The target is a 2,3-diphosphoglycerate-dependent phosphoglycerate mutase from Actinomycetota: MSLPVENSIVLIRHGETEWSRSGQHTGTTDLPLLPEGEACARRAGDLLQEMNFVAAYSSPMLRARHTAELAGLTDVRIAPELREWDYGGYEGLTTPQIRELTGDPTWEIFKDGTVPGKTPGESVWDVAARVSHVLAEVTPMLDEGNVALVAHGHSLRILTSVFLQMSPRFGMRLLLAPGAVSMLGFHHGQPAIQVWNRQTYAD

The starting binder is a nanobody, numbered sequentially along its chain: EVQLVESGGGLVQPGGSLRLSCVGSGRILNLNIMGWYRQAPGQEPEFLARILTKSNTDYADSVKGRFTISRDLAKSTVYLQMDYLKPEDTAVYYCNAEIGRRREDAWGQGTQVTVSS

Predicted starting complex, target first:
Amino acid sequence: MSLPVENSIVLIRHGETEWSRSGQHTGTTDLPLLPEGEACARRAGDLLQEMNFVAAYSSPMLRARHTAELAGLTDVRIAPELREWDYGGYEGLTTPQIRELTGDPTWEIFKDGTVPGKTPGESVWDVAARVSHVLAEVTPMLDEGNVALVAHGHSLRILTSVFLQMSPRFGMRLLLAPGAVSMLGFHHGQPAIQVWNRQTYAD
Amino acid sequence: EVQLVESGGGLVQPGGSLRLSCVGSGRILNLNIMGWYRQAPGQEPEFLARILTKSNTDYADSVKGRFTISRDLAKSTVYLQMDYLKPEDTAVYYCNAEIGRRREDAWGQGTQVTVSS
């Protein structure tokens, strides 16, 4: 089947940071990109060439804003709703560390959620609700052109699940690498993933 | 512009059932969080139920098990099925849509539900 000709919501997960490399949950901690993450963001920009963007949004976090800049996006608006899942008491921990801490070898963020810590944490419903507000704003803009959203691994996976009219927990099935580009839109009037987790590689 | 129109209210005896409908306009209704609230005279508005996706619903404890929210995306319609109605369910029922980041929610004009013998 041919690729859709309709405009897309283009998703860009920020480039690699120290904690995305180590697998540490990075919500409210405002880490910078690694040099490799910067290079990846520039290569993501190459995938965006020739696309007509009528709007661009970024999470307020440094790693997302910097990725948007390096990818060549202009007139980028800040959308706090695109920030990463607030992990609360799990901020800075890896999944193995959380499993050890809780005594649950099957612990999983989409299933088991967060606990309060320095920040309150969010349920998967909380994240889904706030990203749905972004979707409601940008989806009508597709009549005019493409829209870029630069954000984070979990928030974009949940956003995608909401767009597809699925449970937000469906995001556990949607792997998304740092710097990857994905495209959401419509096919025969139905919400669909047009491109998922497209990556570019050096060397 | 989003517009919401409720219907299905009326007078019903205790123990009875009603189904409220909320018809919305605009394509963003399929992606909006839709909900039902009610307000009795002299009381604060009360959240009842909300729905984001077909499988993602949330209910107030006071109505859980008696009320069911659902939506028909093809008809841009959200429903509230109300069973085992009690006199304390008497109120004006409002449909709500959470529109976006900086905009106020959209609200219908309301539909009266009266539960009495």
């Amino acid at each position: 089947m041919s690729l859709p000709v309709e405009n897309s919501i283009v998703l860009i997960r920020h480039g690699e940071t120290e904690w995305s490399r180590s697998g540490q949950h990075t919500g409210t901690t405002d880490l910078p990109l690694l040099p490799e993450g910067e290079a990846c963001a520039r290569r993501a920009g190459d995938l965006l060439q020739e696309m007509n963007f009528v709007a661009a949004y970024s999470s307020p976090m440094l790693r997302a804003r910097h990725t948007a800049e390096l990818a060549g996006l202009t007139d980028v608006r800040i959308a706090p709703e695109l920030r990463e899942w607030d992990y609360g008491g799990y901020e800075g921990l890896t999944t193995p560390q959380i499993r050890e801490l809780t005594g649950d070898p099957t612990w999983e963020i989409f299933k088991d959620g967060t606990v309060p810590g320095k920040t309150p944490g969010e349920s998967v419903w909380d994240v889904a609700a706030r990203v749905s507000h972004v979707l409601a704003e940008v989806t009508p803009m597709l009549d005019e052109g493409n829209v870029a959203l630069v954000a984070h691994g979990h928030s974009l996976r949940i956003l995608t699940s909401v767009f597809l009219q699925m449970s937000p927990r469906f995001g556990m099935r949607l792997l998304l690498a740092p710097g990857a580009v994905s495209m959401l839109g419509f096919h025969h009037g139905q919400p669909a993933i047009q491109v998922w987790n497209r990556q570019t590689y050096a060397d | 512009e989003v517009q919401l129109v409720e219907s299905g209210g009326g007078l019903v005896q205790p123990g009875g059932s009603l189904r409220l409908s909320c018809v919305g306009s605009g394509r963003i209704l399929n992606l909006n969080i839709m909900g039902w609230y009610r307000q009795a005279p002299g009381q604060e508005p009360e959240f009842l139920a909300r729905i984001l996706t077909k499988s993602n619903t949330d209910y107030a404890d006071s109505v859980k098990g008696r009320f069911t929210i659902s939506r028909d995306l093809a008809k841009s319609t959200v429903y509230l099925q109300m069973d085992y109605l009690k006199p304390e369910d008497t109120a004006v029922y409002y449909c709500n849509a959470e529109i976006g980041r900086r905009r106020e929610d959209a609200w219908g004009q309301g539909t009266q539900v009266t539960v009495s013998s």

In CDR1, R27 pairs with target D143, L31 rests on L135 and F163, and I33 meets A129. In CDR2, R50, L52 and N56 gather around target W125. In CDR3, E98 hydrogen-bonds to target H133, and R101 forms salt bridges with E81 and E137. All structures and effects here are computed predictions of the interface, not measurements. Each design modifies the best so far, called the parent, with replacements always in the binder.

The first design combines T53F and N56L in CDR2 with G100P in CDR3. T53 touches target Q165, N56 lies against W125 and P168, and G100 grazes H133. Would it outcompete the start?

Result: Yes, by a wide predicted margin, and it becomes the parent. The binder shifts, placing F53 against target L135, T139, V162 and F163, L56 against W125 and V162, and P100 against H133. Covering this largely hydrophobic surface probably helps, though no single replacement can take the credit.

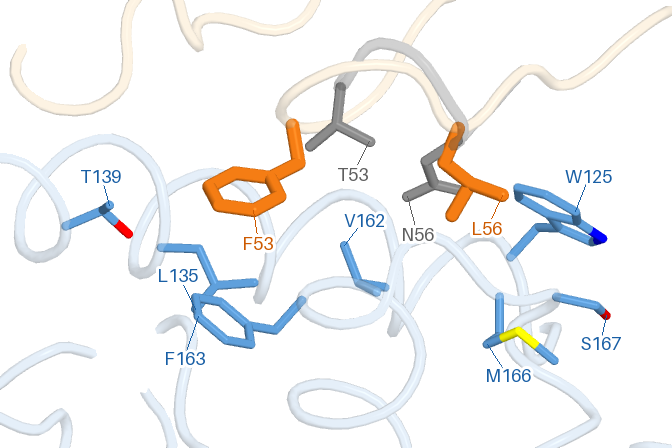
T53F and N56L near target W125, L135, V162 and F163, with old side chains gray, new ones orange and target residues blue. Here and below, any dashes link polar atoms that lie close in one sampled model; the text follows the consensus of the predictions, so the two can differ.

L31 now rests on target A136 and T139, while R101 pairs with E137 and R103 with E81. Does combining L31D, R101H and R103S sacrifice binding strength?

Result: Yes, the predicted loss is large, and no reliable binding position emerges. Removing both arginines while adding an aspartate probably suits this acidic surface poorly.

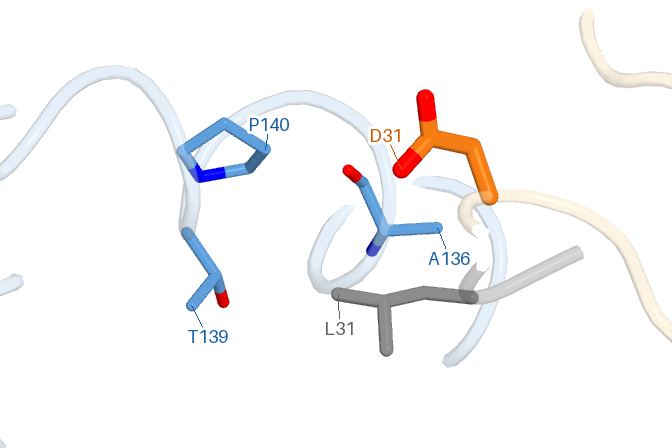
L31D beside target A136, T139 and P140.

I99, in CDR3, has no stable contact with the target. Is binding lower or higher after I99L?

Result: Neither; predicted binding is essentially unchanged, and the parent stays. L99 only brushes target H133. Elsewhere, F53 reaches target S132 and the R101 backbone bonds to E81, but E98 loses its hydrogen bond to H133, among other changes that may cancel out.

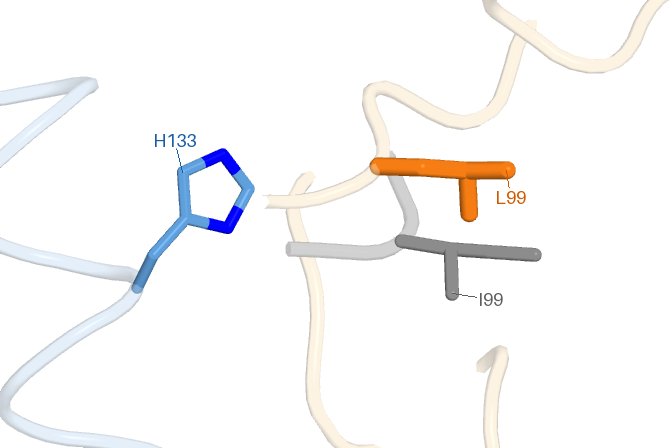
I99L beside target H133.

Assume I33L, R50K, F53S and L56P are introduced. I33 touches target A129 and H133, R50 grazes W125 and A129, and F53 and L56 cover the hydrophobic patch around V162. Is binding predicted to drop?

Result: Yes, sharply, with no dependable placement. Serine removes the aromatic ring and proline constrains the backbone, either of which could disrupt the fit of CDR2.

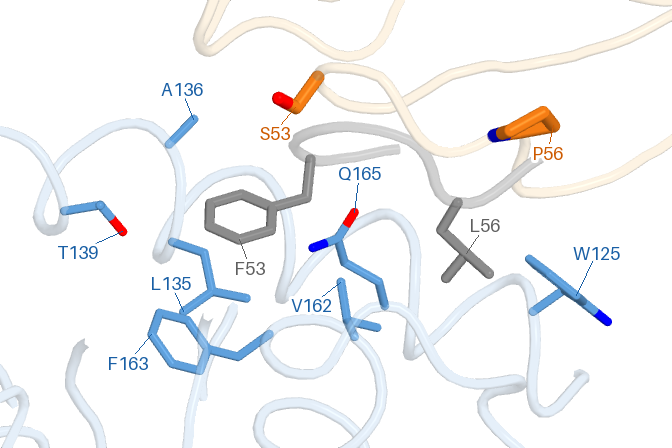
F53S and L56P near target W125, L135, V162 and F163.

Another design carries S55D, L56F, E98K and R103S. In the parent, S55 hydrogen-bonds to target Q165, L56 meets W125 and V162, E98 bonds to H133, and R103 contacts P80 and E81. Would it outcompete the parent?

Result: No, it is predicted to lose. The binder repositions, F56 moves to target Q165, M166 and S167, and K98 pairs with D126. D55 and S103 make no lasting contacts. The new salt bridge apparently cannot repay the interactions given up.

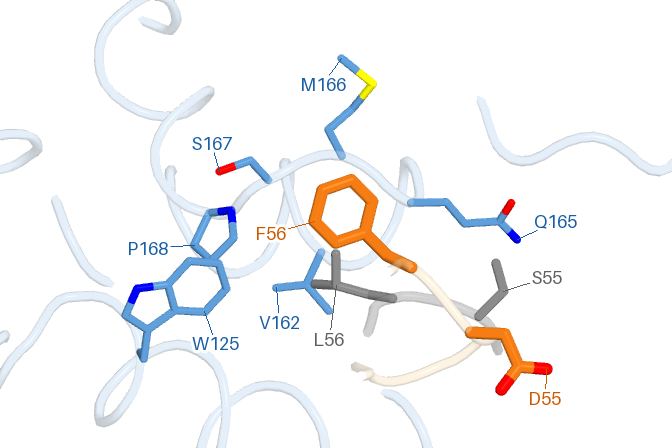
L56F and S55D near target W125, V162, Q165 and M166.

Does L56T alone, replacing the leucine against target W125 and V162, sacrifice binding strength?

Result: Yes, heavily in the prediction, which finds no convincing complex. Threonine is shorter, more polar and branched near the backbone, so it probably cannot reproduce leucine's hydrophobic fit.

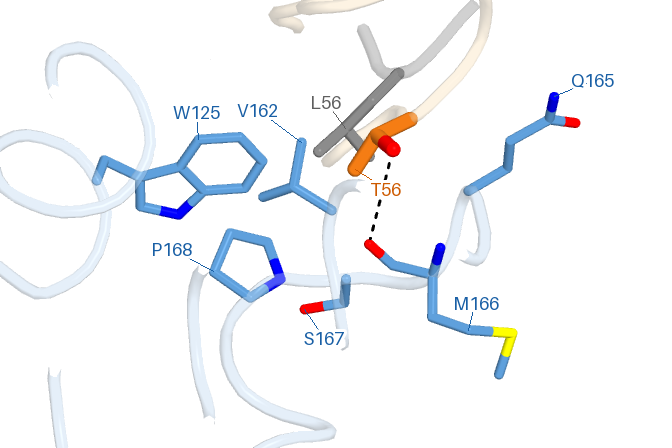
L56T near target W125, V162 and Q165.

I33 lies against target A129 and H133, F53 fills the patch around L135 and F163, D58 touches W125, and E98 bonds to H133. Is binding lower or higher after I33S, F53L, D58I and E98N?

Result: Predicted binding is far lower, and the binder's position is uncertain. Smaller side chains at 33 and 53 may leave gaps, but the four effects cannot be separated.

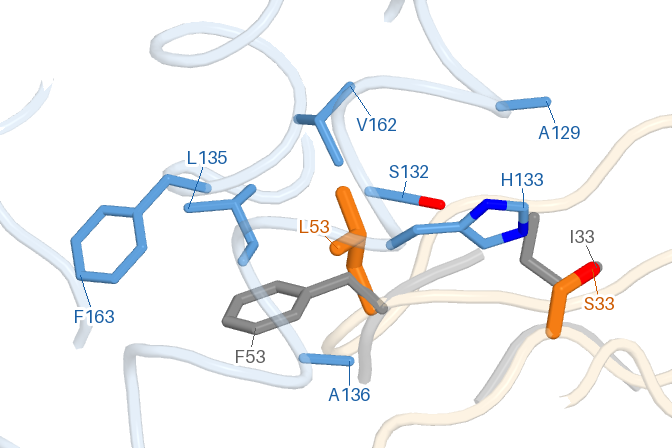
F53L and I33S near target A129, H133, L135 and F163.

Assume I28G is introduced in CDR1, where I28 makes no consistent target contact. Is binding predicted to drop?

Result: Yes, it is. G28 makes no steady contact either, yet binder L31, F53 and K54 lose touch with target A136, T139 and F186, respectively. Glycine may loosen the loop, an indirect effect the contacts cannot establish.

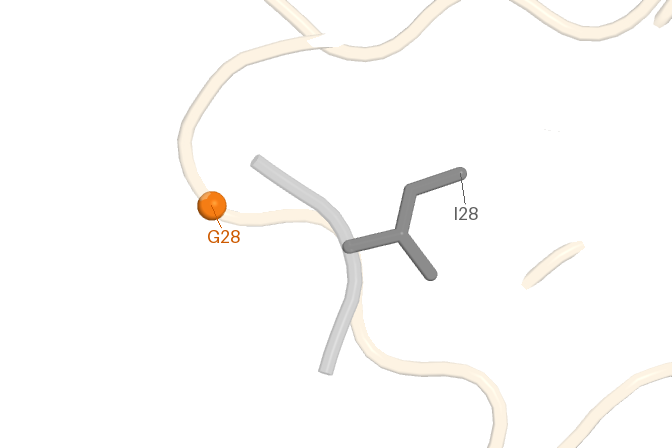
I28G, with no target residue close enough to be drawn.

L56W, R101T and R103M alter the leucine on target W125 and V162 and the arginines paired with E137 and E81. Would this design outcompete the parent?

Result: No, it is predicted to fall far behind, without a trustworthy binding arrangement. Tryptophan may crowd the leucine's site, and neither threonine nor methionine can form a salt bridge.

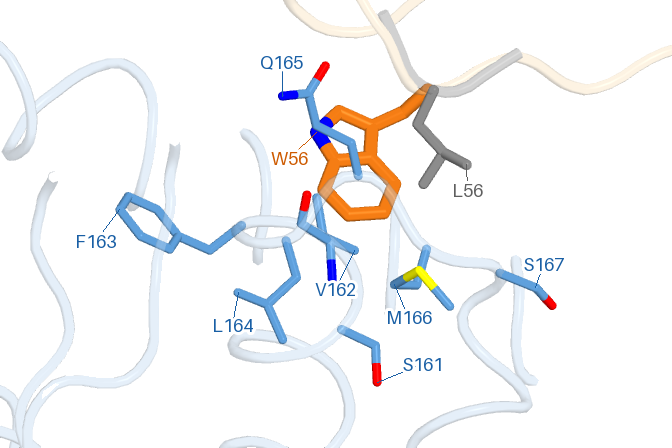
L56W near target V162, F163, Q165 and M166.

K54, in CDR2, touches target F186, while I99, R102 and E104 in CDR3 have no regular contacts. Does combining K54L, I99L, R102Y and E104P sacrifice binding strength?

Result: No, predicted strength improves, and all four pass into the new parent. L54 meets target Q165, and Y102 rests on P80 and hydrogen-bonds to R83. L99 skims H133, and P104 stays clear. Tyrosine plausibly suits the neighborhood of positive R83 better than arginine does. I99L makes little difference alone, so the gain probably involves the other replacements.

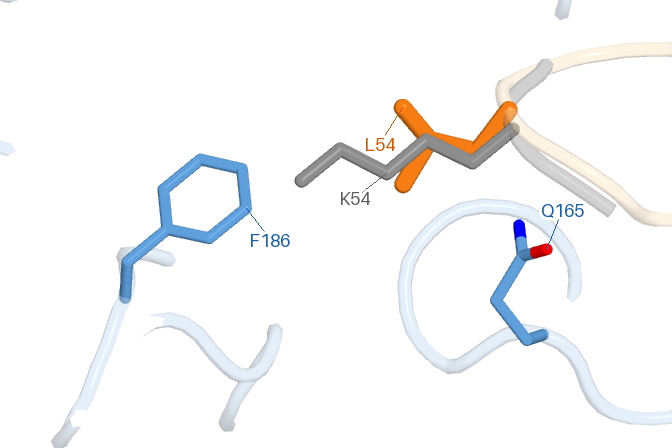
K54L near target Q165 and F186.

In this parent, L31 grazes target H133 and P100 rests against it, while F53 and L56 cover the hydrophobic patch and bond to Q165 through the backbone. Is binding lower or higher after L31R, F53S, L56Y and P100K?

Result: Much lower by prediction, with no credible docked position. Losing the F53 ring while enlarging residue 56 may spoil the packing, though the added charges could also matter.

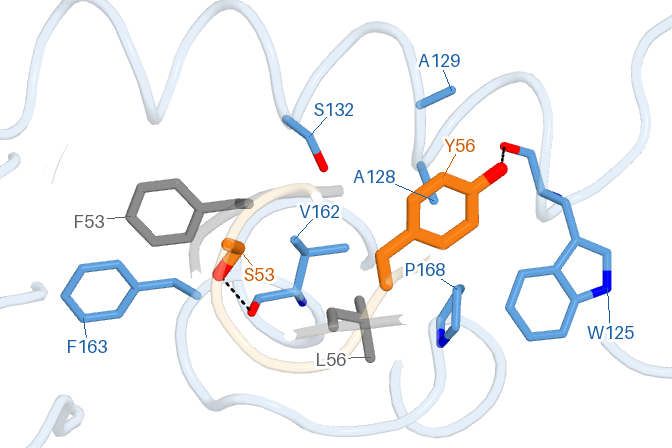
F53S and L56Y near target W125, S132, V162 and F163.

Assume N30Y, F53T and L54Y are introduced. N30 brushes target A136, F53 contacts residues including L135, T139 and F163, and L54 touches Q165. Is binding predicted to drop?

Result: Yes, steeply, and the binder finds no clear seat. The original threonine covers much less surface than phenylalanine, a likely cost, although the tyrosines may contribute.

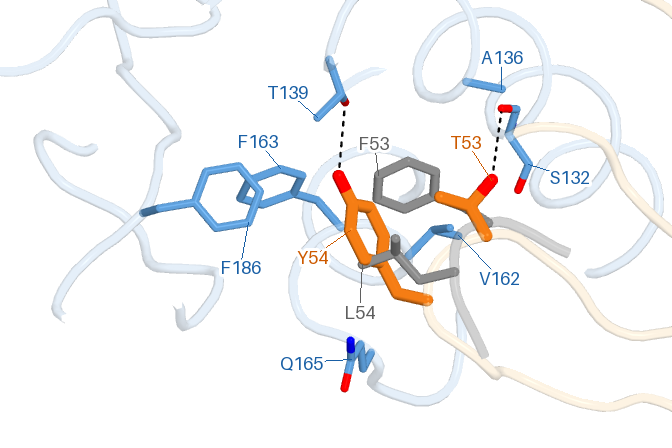
F53T and L54Y near target T139, V162, F163 and Q165.

L56 nestles against target W125, V162 and Q165. Would a design with only L56Y outcompete the parent?

Result: No, it is predicted to lose badly, and its placement is unreliable. Since threonine also fares poorly here, the site seems to favor leucine's particular size and shape.

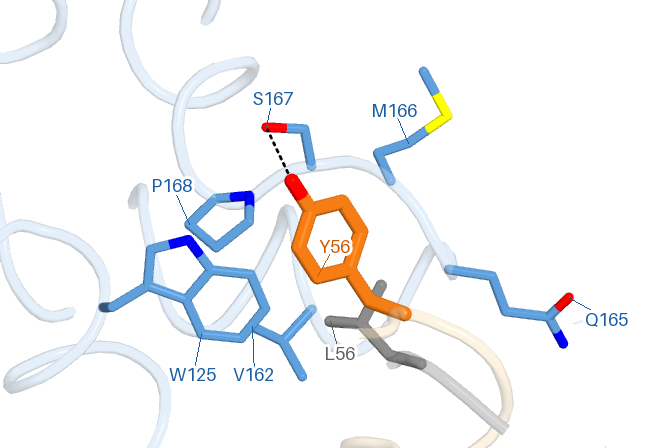
L56Y near target W125, V162 and Q165.

N32, in CDR1, makes only glancing contact with target H133. Does N32A sacrifice binding strength?

Result: No, predicted strength rises, and this design becomes the parent. A32 still just grazes target H133, but R50 gains a salt bridge to D126 and F53 a backbone hydrogen bond to S132, which I33 no longer touches. The smaller side chain may let neighboring residues settle more favorably.

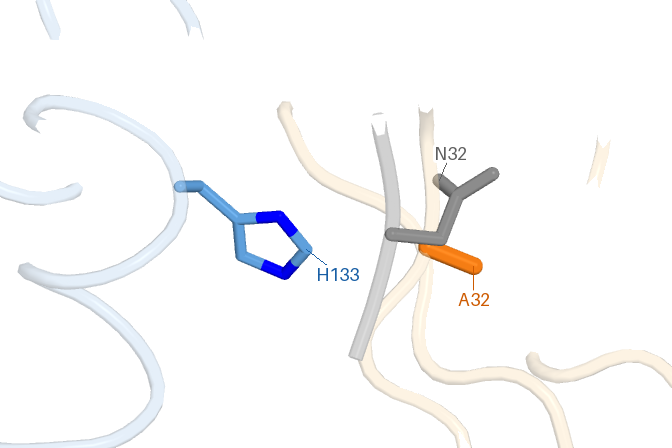
N32A beside target H133.

D58 lies against target W125, L99 skims H133, and Y102 contacts P80 and R83. Is binding lower or higher after D58L, L99F and Y102L?

Result: Far lower in the prediction, with no well-defined complex. Leucine lacks tyrosine's ring and hydroxyl, and the other replacements may disturb the local fit. Added hydrophobicity alone is apparently not enough.

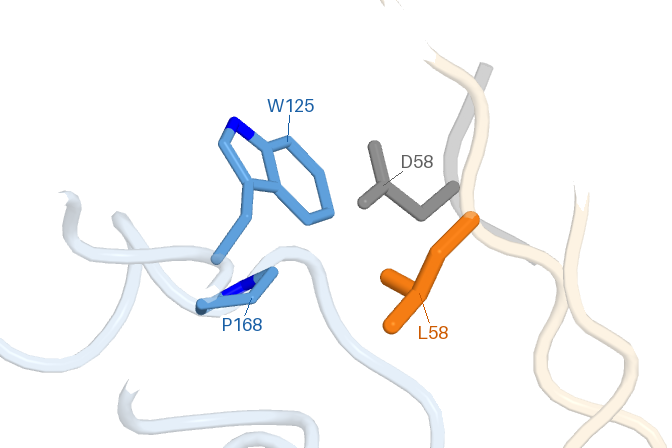
D58L near target W125 and P168.

The best design overall carries N32A, T53F, K54L, N56L, I99L, G100P, R102Y and E104P. Its predicted binding is far better than the start's, with moderate confidence in the interface: EVQLVESGGGLVQPGGSLRLSCVGSGRILNLAIMGWYRQAPGQEPEFLARILFLSLTDYADSVKGRFTISRDLAKSTVYLQMDYLKPEDTAVYYCNAELPRYRPDAWGQGTQVTVSS

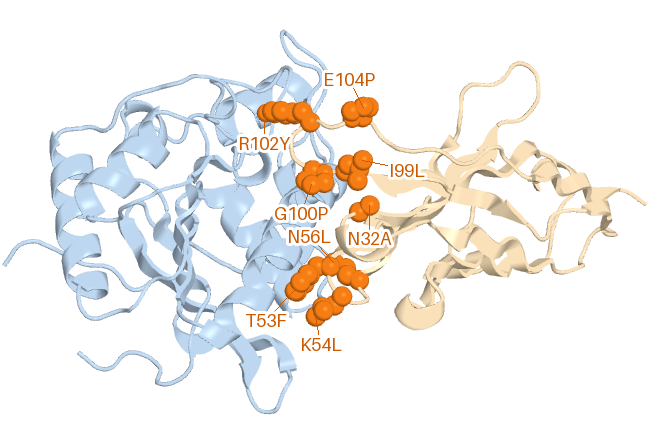
The final complex, with the target pale blue, the binder pale orange and side chains that differ from the start as orange spheres.

For this target, the predictions favor a hydrophobic CDR2 with closely matched shapes: phenylalanine at 53 against target L135, T139 and F163, leucine at 56 against W125 and V162, and L52 on W125, A128 and A129. Around that core, binder S55 hydrogen-bonds to target Q165, I33 and P100 rest on H133, and Y102 covers P80 and R83. Arginines at 50 and 101 complement target D126, E81 and E137, and a small alanine is preferred to asparagine at 32.

The clearest single replacements to avoid are threonine or tyrosine at 56 and glycine at 28. Shrinking F53 or removing the CDR3 arginines at 101 and 103 also looks unfavorable, though that evidence comes only from designs with several replacements.